# Substitutions in a minibinder against a Streptomyces DUF2267 protein

The starting design is a 67-residue minibinder whose three helices meet a largely helical surface on a DUF2267 domain-containing protein from Streptomyces.

Target: MSATHTAEFEHVIHTANIWLKAVSEALETEDRHLAHRVLRTWLHTLRDRLTVDAAANFAAQLPELLRGVYYDGWVPSSVPVKYDRTAFVNRFAQEAMVSTEAVPRIVPAVTDTVRGRLSPGQLDRAMEQLPHGVRTLFEPAPVSA

Starting binder: SMDELIELLYKFFKREFGISKPSFLQVLSSLGVTSEERIKAFAREFKKINGFDENDELVKELVKRLK

Co-folded model of the target and the binder:
């Protein structure tokens, strides 16, 4: 196997790990499995609230390994799944195995992390699809210091 | 064999990312990881970068397959 193939795989794997490390730091945890579950859940709950076209456009911005995670279990014929805020919180907590009380802190923290990893405006395009009650879970109004 | 390596890598990806086997195979396909040589190269990089514990049963099995 040539050095070119090795560098290609290194880049793909390293890029995914950069995102996961950033999520771990945002959650203030060294628990890699928690960070993985939280990011996967964040991706899935966003994906399922998007139209098919918006979900595909967002996916194009993801690192290759995380794009695979993002698409896993996607049922395009059933989207957008119209979660209200309460249903979102309960589903997120169950899938990420976190308390429902932690969801309002966790989701914005992951959102901020993902925004920093994407091209400007790409996350905003996805967020435009969300009703207010759900969007504010991802991007709550700023609170004064 | 190639199939055994793929199954073992899938177990790692399922454990680390919760991905299903069909989605995992699609990721490998999209990366062009479709020959035994490329699967081994990918597995070596995956193991190296993630620094898995050598006492991990999946790691022991992976090392055996990579030799």
């Amino acid at each position: 196997m040539s050095a070119t193939h090795t560098a290609e795989f290194e880049h793909v794997i390293h890029t995914a790990n950069i995102w996961l490390k950033a999520v771990s730091e945002a959650l203030e945890t060294e628990d890699r499995h928690l960070a993985h579950r939280v990011l996967r859940t964040w991706l899935h709950t966003l994906r399922d609230r998007l139209t098919v076209d918006a979900a595909a456009n967002f996916a194009a911005q993801l690192p290759e390994l995380l794009r695979g995670v993002y698409y896993d279990g996607w049922v395009p014929s059933s989207v957008p799944v119209k979660y209200d805020r309460t249903a979102f919180v309960n589903r997120f907590a169950q899938e990420a195995m976190v308390s429902t009380e932690a969801v309002p802190r966790i989701v914005p923290a992951v959102t901020d992390t993902v925004r920093g990893r994407l091209s400007p405006g790409q996350l905003d395009r996805a967020m435009e699809q969300l009703p207010h009650g759900v969007r504010t879970l991802f991007e709550p109004a700023p609170v004064s210091a | 064999s190639m199939d055994e390596l793929i199954e073992l890598l899938y177990k790692f990806f399922k454990r680390e990312f919760g991905i299903s086997k069909p989605s995992f195979l699609q990721v490998l396909s999209s990366l062009g990881v479709t020959s035994e040589e490329r699967i081994k190269a990918f597995a070596r990089e995956f193991k190296k970068i993630n620094g898995f514990d050598e006492n991990d049963e999946l790691v022991k099995e992976l090392v055996k397959r990579l030799k």

All structures here are modeled, so every binding effect is a prediction rather than a measurement.

Binder helix 1 rests F13 and F17 on target L65, L20 and V69, while its E16 forms a salt bridge with target R32. Helix 2 reaches target V12, E64 and D72, and helix 3 runs along target F9 and I13. Each variant is compared with the baseline, the best design so far.

## S20→G and I49→V

Binder S20 hydrogen-bonds to target D72, and I49 packs on target E10 and I13. Predicted binding is essentially unchanged, and the baseline stays. Glycine keeps a backbone bond to D72, while valine holds both of isoleucine's contacts and adds target H14.

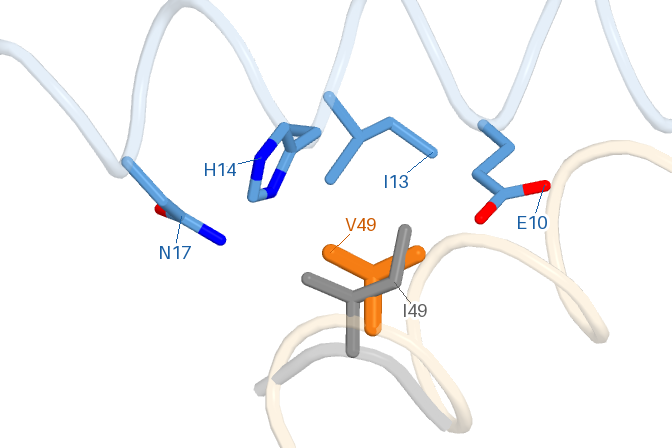
I49→V beside target E10, I13, H14 and N17, with the old side chain gray, the new one orange and target residues blue. The close-ups each come from a single predicted structure, whose polar contacts are dashed; a bond that most other predictions lack is treated as absent in the text.

## F13→L and R38→Y

Binder F13 lies on target L65; R38 contacts target H5 and F9 and pairs with E8. The variant is a poorer predicted binder and is set aside. It has no reliable pose, perhaps because leucine fills less space or tyrosine fits badly.

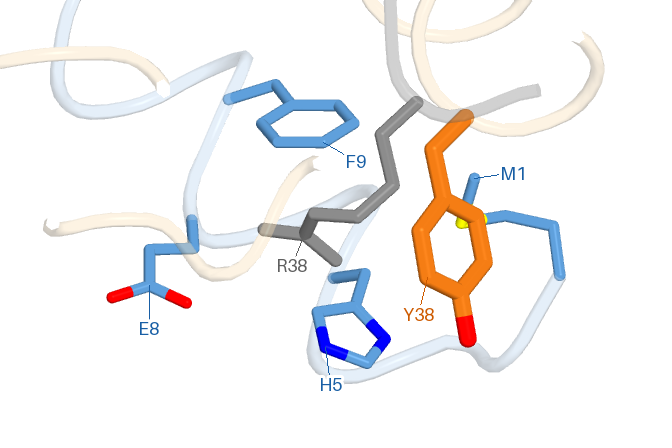
R38→Y beside target M1, H5, E8 and F9.

## L31→P and R38→Q

Binder L31 packs on target V12 and E64, and R38 on target H5 and F9. The predicted effect is negative, so neither substitution is kept. Placement becomes uncertain; proline, which lacks a backbone NH, may distort helix 2.

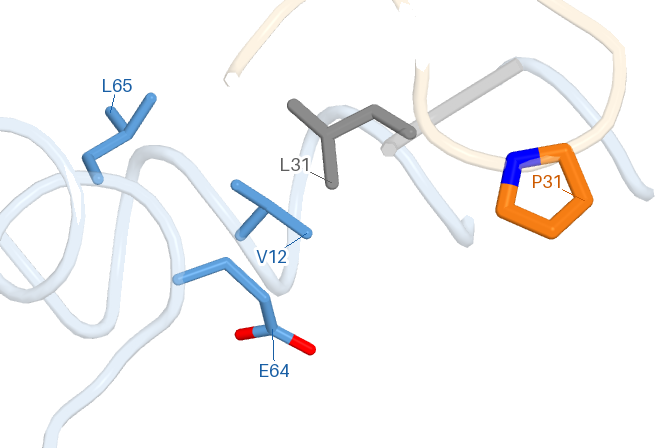
L31→P beside target V12, E64 and L65, with the variant overlaid on the earlier pose.

## G18→A and V27→Y

Binder G18 grazes target R40 and D72, while V27 lightly contacts target E64, L65 and G68. Predicted binding is much weaker, and the baseline stands. No dependable pose emerges, suggesting that one or both sites lack room for a larger residue.

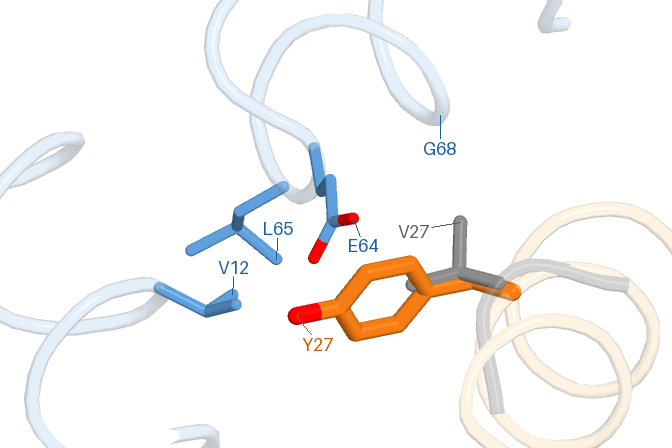
V27→Y beside target V12, E64, L65 and G68.

## F17→M, L31→R and R38→Y

Binder F17 sits on target L20 and V69, L31 on target V12 and E64, and R38 against target H5, E8 and F9. Together the substitutions are predicted to be damaging and are dropped. The binding mode is unresolved, though losing a ring and charging a hydrophobic position could each disturb packing.

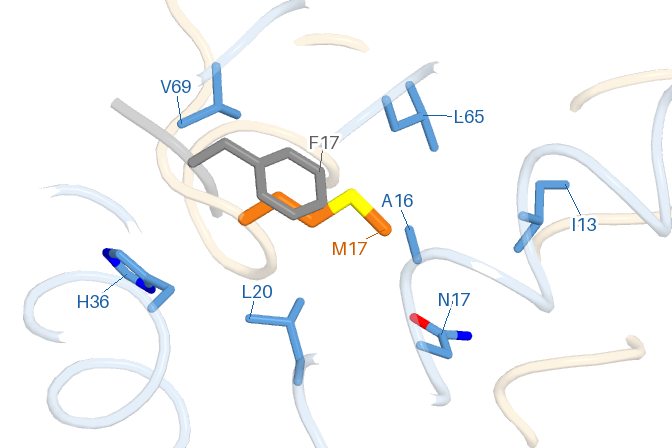
F17→M beside target I13, A16, N17, L20, H36, L65 and V69.

## L31→F and E37→K

Binder L31 rests on target V12 and E64, whereas E37 only brushes target M1. The variant is predicted to bind more weakly and is discarded. It cannot be placed with confidence. Phenylalanine may fit less well than leucine, but the charge reversal could also matter.

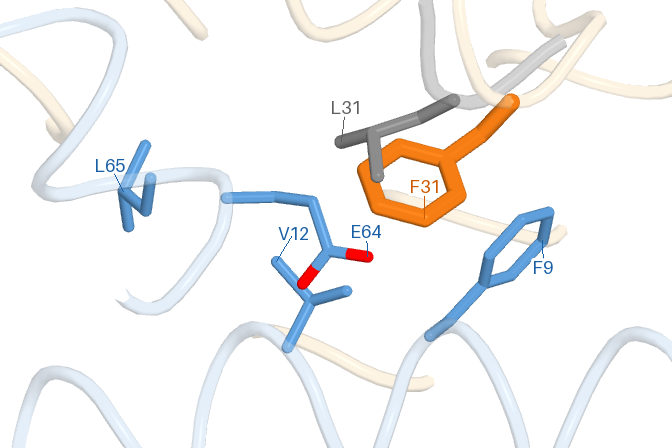
L31→F beside target F9, V12, E64 and L65.

## E45→Q and I49→V

Binder E45 packs on target T6 and F9, close to the like charge of target E10; I49 touches target E10 and I13. Predicted binding is stronger, and this variant becomes the baseline. Glutamine preserves the packing, and valine again adds target H14. Relief of charge repulsion is a plausible cause, although neither substitution is tested alone.

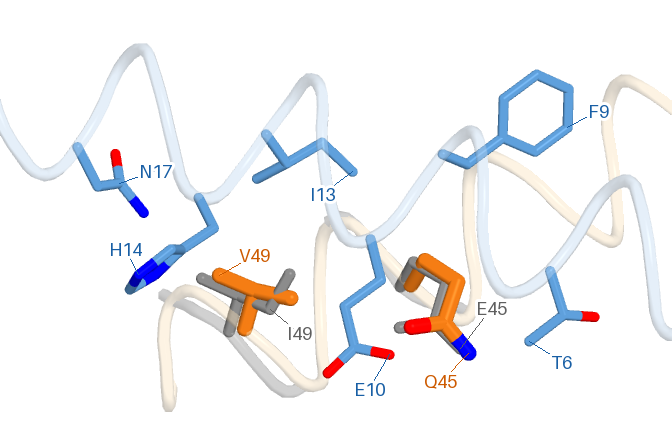
I49→V and E45→Q beside target T6, F9, E10, I13, H14 and N17.

## F17→Y, G18→P and V27→R

In this baseline, binder F17 packs on target L20 and V69, the F17 and G18 backbones bond to target R40, and V27 contacts target G68. The predicted effect is strongly negative, and nothing carries forward. With no trustworthy pose, the candidate causes are a constrained loop and polar groups forced into nonpolar contacts.

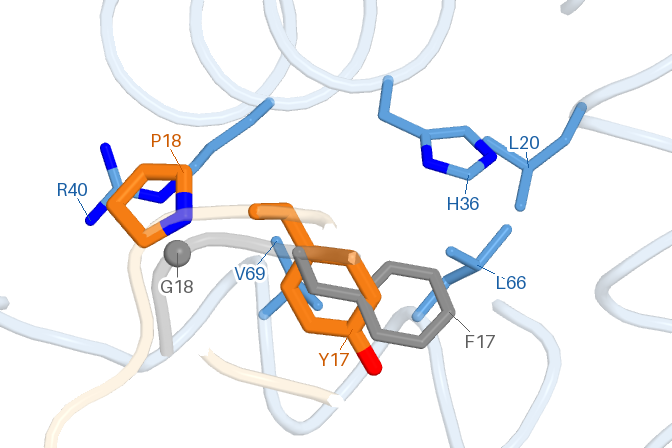
F17→Y and G18→P beside target L20, H36, R40, L66 and V69, with the variant overlaid on the earlier pose.

## F42→M, F46→W and N50→E

Binder F42 covers target F9 and I13, F46 also meets I13, and N50 hydrogen-bonds to target N17. This far poorer predicted binder is rejected. Its position is uncertain, possibly because reshaping both phenylalanines spoils the fit around I13.

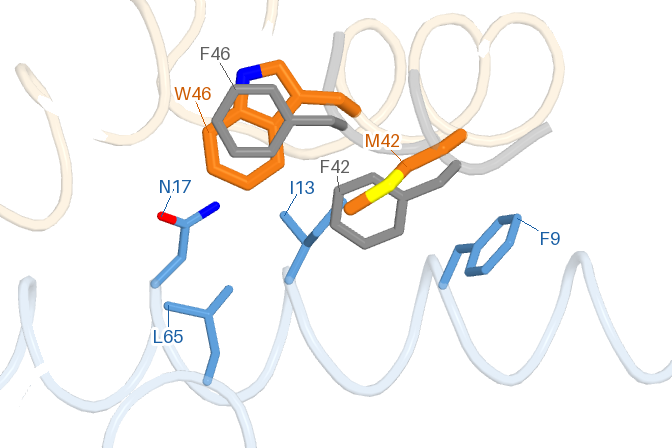
F42→M and F46→W beside target F9, I13, N17 and L65.

## G18→R, V27→G and F42→Y

Binder G18 bonds through its backbone to target R40, V27 touches target G68, and F42 packs on target F9 and I13. The variant is predicted to bind far more weakly, leaving the baseline in place. No settled pose results. Arginine may crowd the loop, glycine loosen helix 2, or tyrosine bury an unpaired hydroxyl.

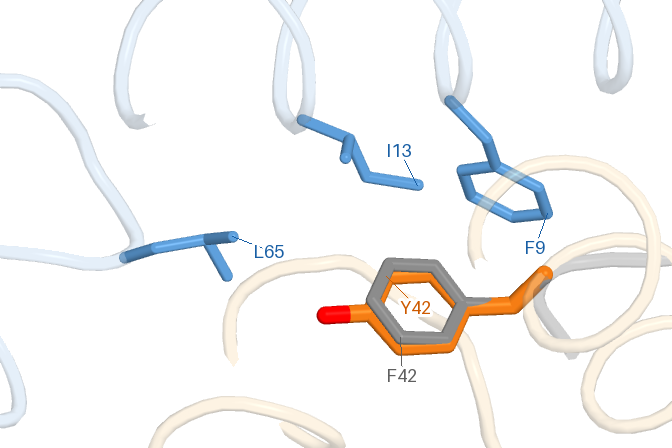
F42→Y beside target F9, I13 and L65, with the variant overlaid on the earlier pose.

## S23→F, R38→H and F42→Y

Binder S23 hydrogen-bonds to target D72, R38 engages target H5 and E8, and F42 lies on target F9 and I13. The combination is predicted to be severely damaging and is not retained. The docking is unreliable; phenylalanine cannot replace serine's hydrogen bond, and tyrosine may again suit its hydrophobic site poorly.

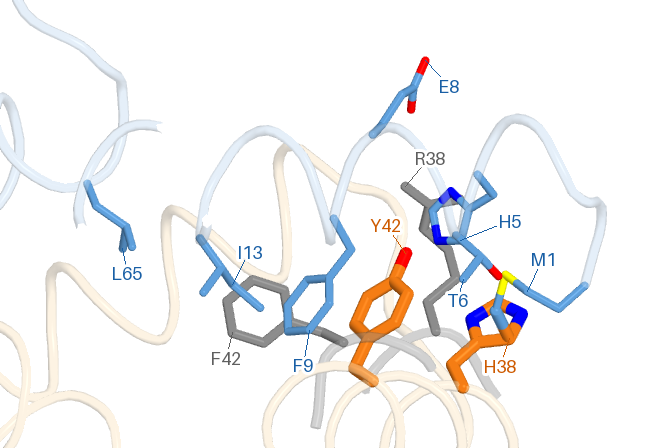
F42→Y and R38→H beside target M1, H5, T6, E8, F9, I13 and L65.

## I19→M, Q26→F and A41→E

Binder I19 packs on target G68 and D72, Q26 has no stable target contact, and A41 touches target F9. Predicted binding is much stronger, giving a new baseline.

The pose shifts: F26 now covers target G68, Y71 and D72, M19 meets target H36, and E41 stays on target F9. The backbones of binder K14 and R15 gain bonds to target H33, and that of binder E16 switches from target H36 to R32. Binder F13 and F17 lose target L65 and V69, respectively. A flat ring suits the surface left open by a glycine, so F26 may contribute, but its share is not isolated.

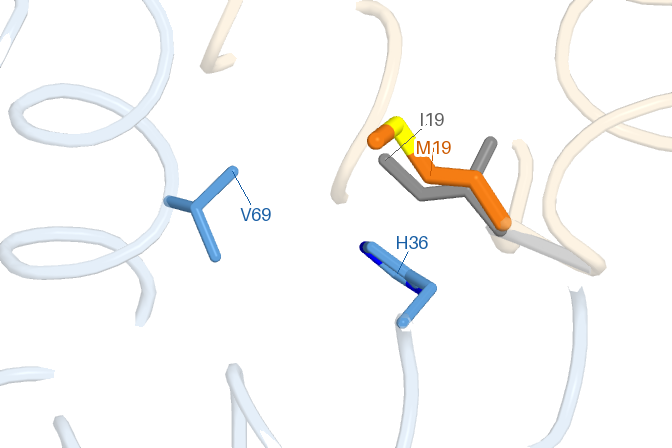
I19→M beside target H36 and V69, with the old binder overlaid on the new pose.

## D3→E and R38→E

Binder D3 makes no lasting target contact, while R38 pairs with target E8 and packs on F9. The pair is predicted to be advantageous and enters the baseline.

E3 remains off the interface, and E38 packs on target H5 and F9 without the salt bridge. Binder F13 regains target L65, and E41 bonds to target T6. Binder M19 leaves target H36, and Q45 loses bonds to the target backbone at F9 and E10. These trades do not clearly explain the gain, but the salt bridge appears dispensable.

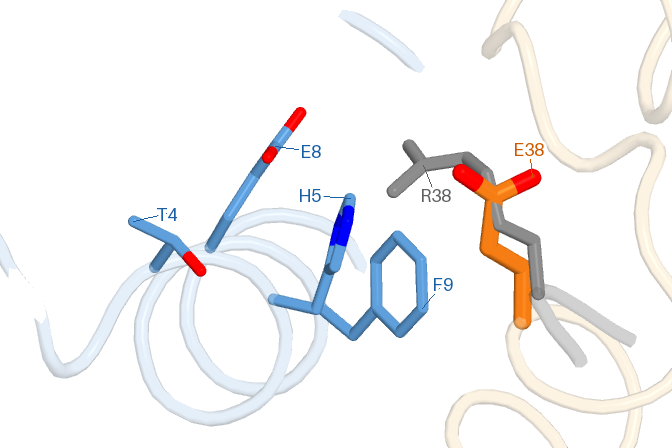
R38→E beside target T4, H5, E8 and F9.

## V33→A, F42→M and F46→Y

Binder V33 and F42 pack on target F9, and F42 and F46 on target I13. The predicted effect is sharply negative, so the baseline holds. No convincing pose remains, probably because the hydrophobic cluster loses bulk and gains a polar hydroxyl.

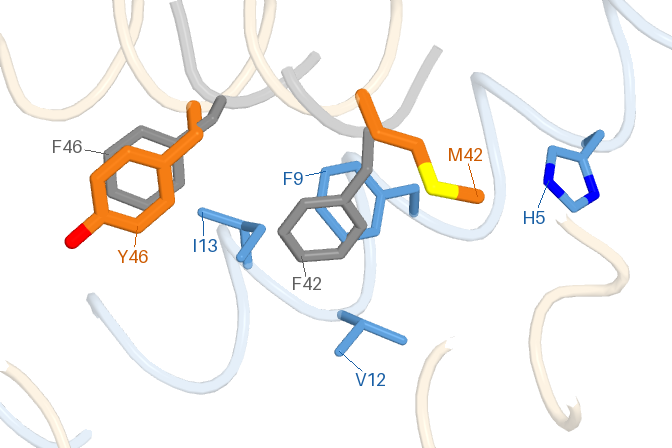
F42→M and F46→Y beside target H5, F9, V12 and I13.

## Y10→W and S20→G

Neither binder Y10 nor S20 holds a steady target contact in this baseline. The variant is a much poorer predicted binder and is abandoned. W10 stays off the target, G20 makes a backbone bond to target D72, and binder F17 and M19 gain target L65 and G68, respectively. However, binder K14, R15 and G18 lose their backbone bonds to target H33, which may outweigh those gains.

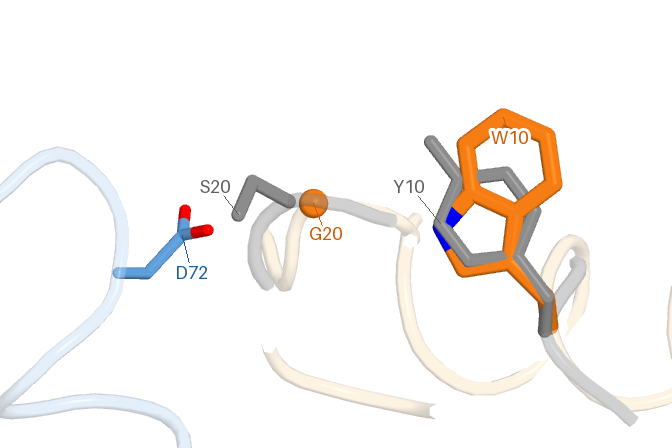
S20→G and Y10→W with target D72, the old binder overlaid on the new pose.

## S20→G and D53→S

Binder S20 and D53 are both loop residues without persistent target contacts. Predicted binding is weaker, and the baseline is kept. The replacements make no steady contacts either, so the interface offers no explanation. Glycine may loosen the loop, although it is predicted to be tolerated alongside I49→V in the starting design.

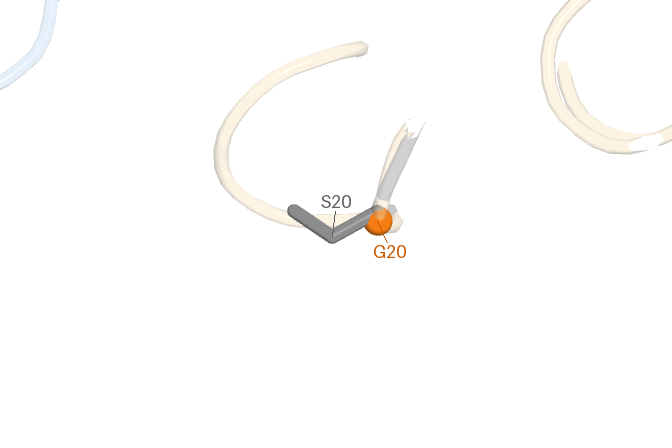
S20→G, with no target residue close enough to be drawn.

## The resulting design and the target's preferences

The best design carries D3→E, I19→M, Q26→F, R38→E, A41→E, E45→Q and I49→V. It is predicted to bind far more tightly than the start, with a confidently modeled interface.

Best binder: SMEELIELLYKFFKREFGMSKPSFLFVLSSLGVTSEEEIKEFARQFKKVNGFDENDELVKELVKRLK

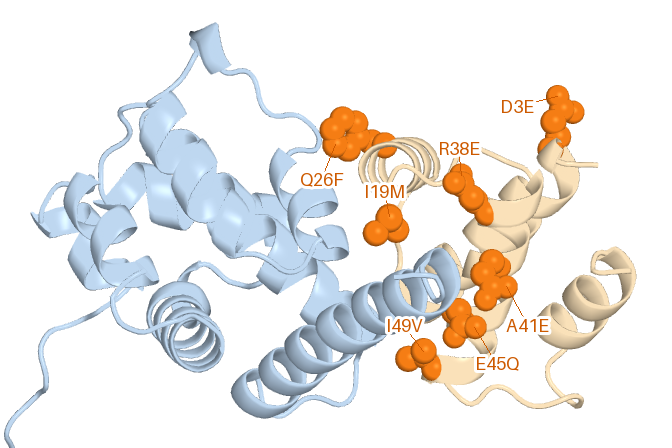
The final complex, with the target pale blue, the binder pale orange and side chains differing from the start as orange spheres.

The predictions favor hydrophobic cover for target F9 and I13, supplied by binder V33, F42, F46 and V49. Binder F13, V27 and L31 gather around target L65, F17 covers target L20 and H36, and aromatic F26 lies over target G68 and Y71. Near target E10, neutral glutamine at binder position 45 appears preferable, while glutamate is accommodated at 38 and 41, by target H5 and T6.

The favored polar contacts join binder E16 to target R32, S23 to target D72, N50 to target N17, and the backbone of K14, R15 and G18 to target H33. The predictions argue against replacing binder G18, V27, L31 or the interface phenylalanines, and against glycine at position 20 in the shifted pose. Because substitutions always come in combination, these cautions apply more firmly to the groups tried than to any single residue.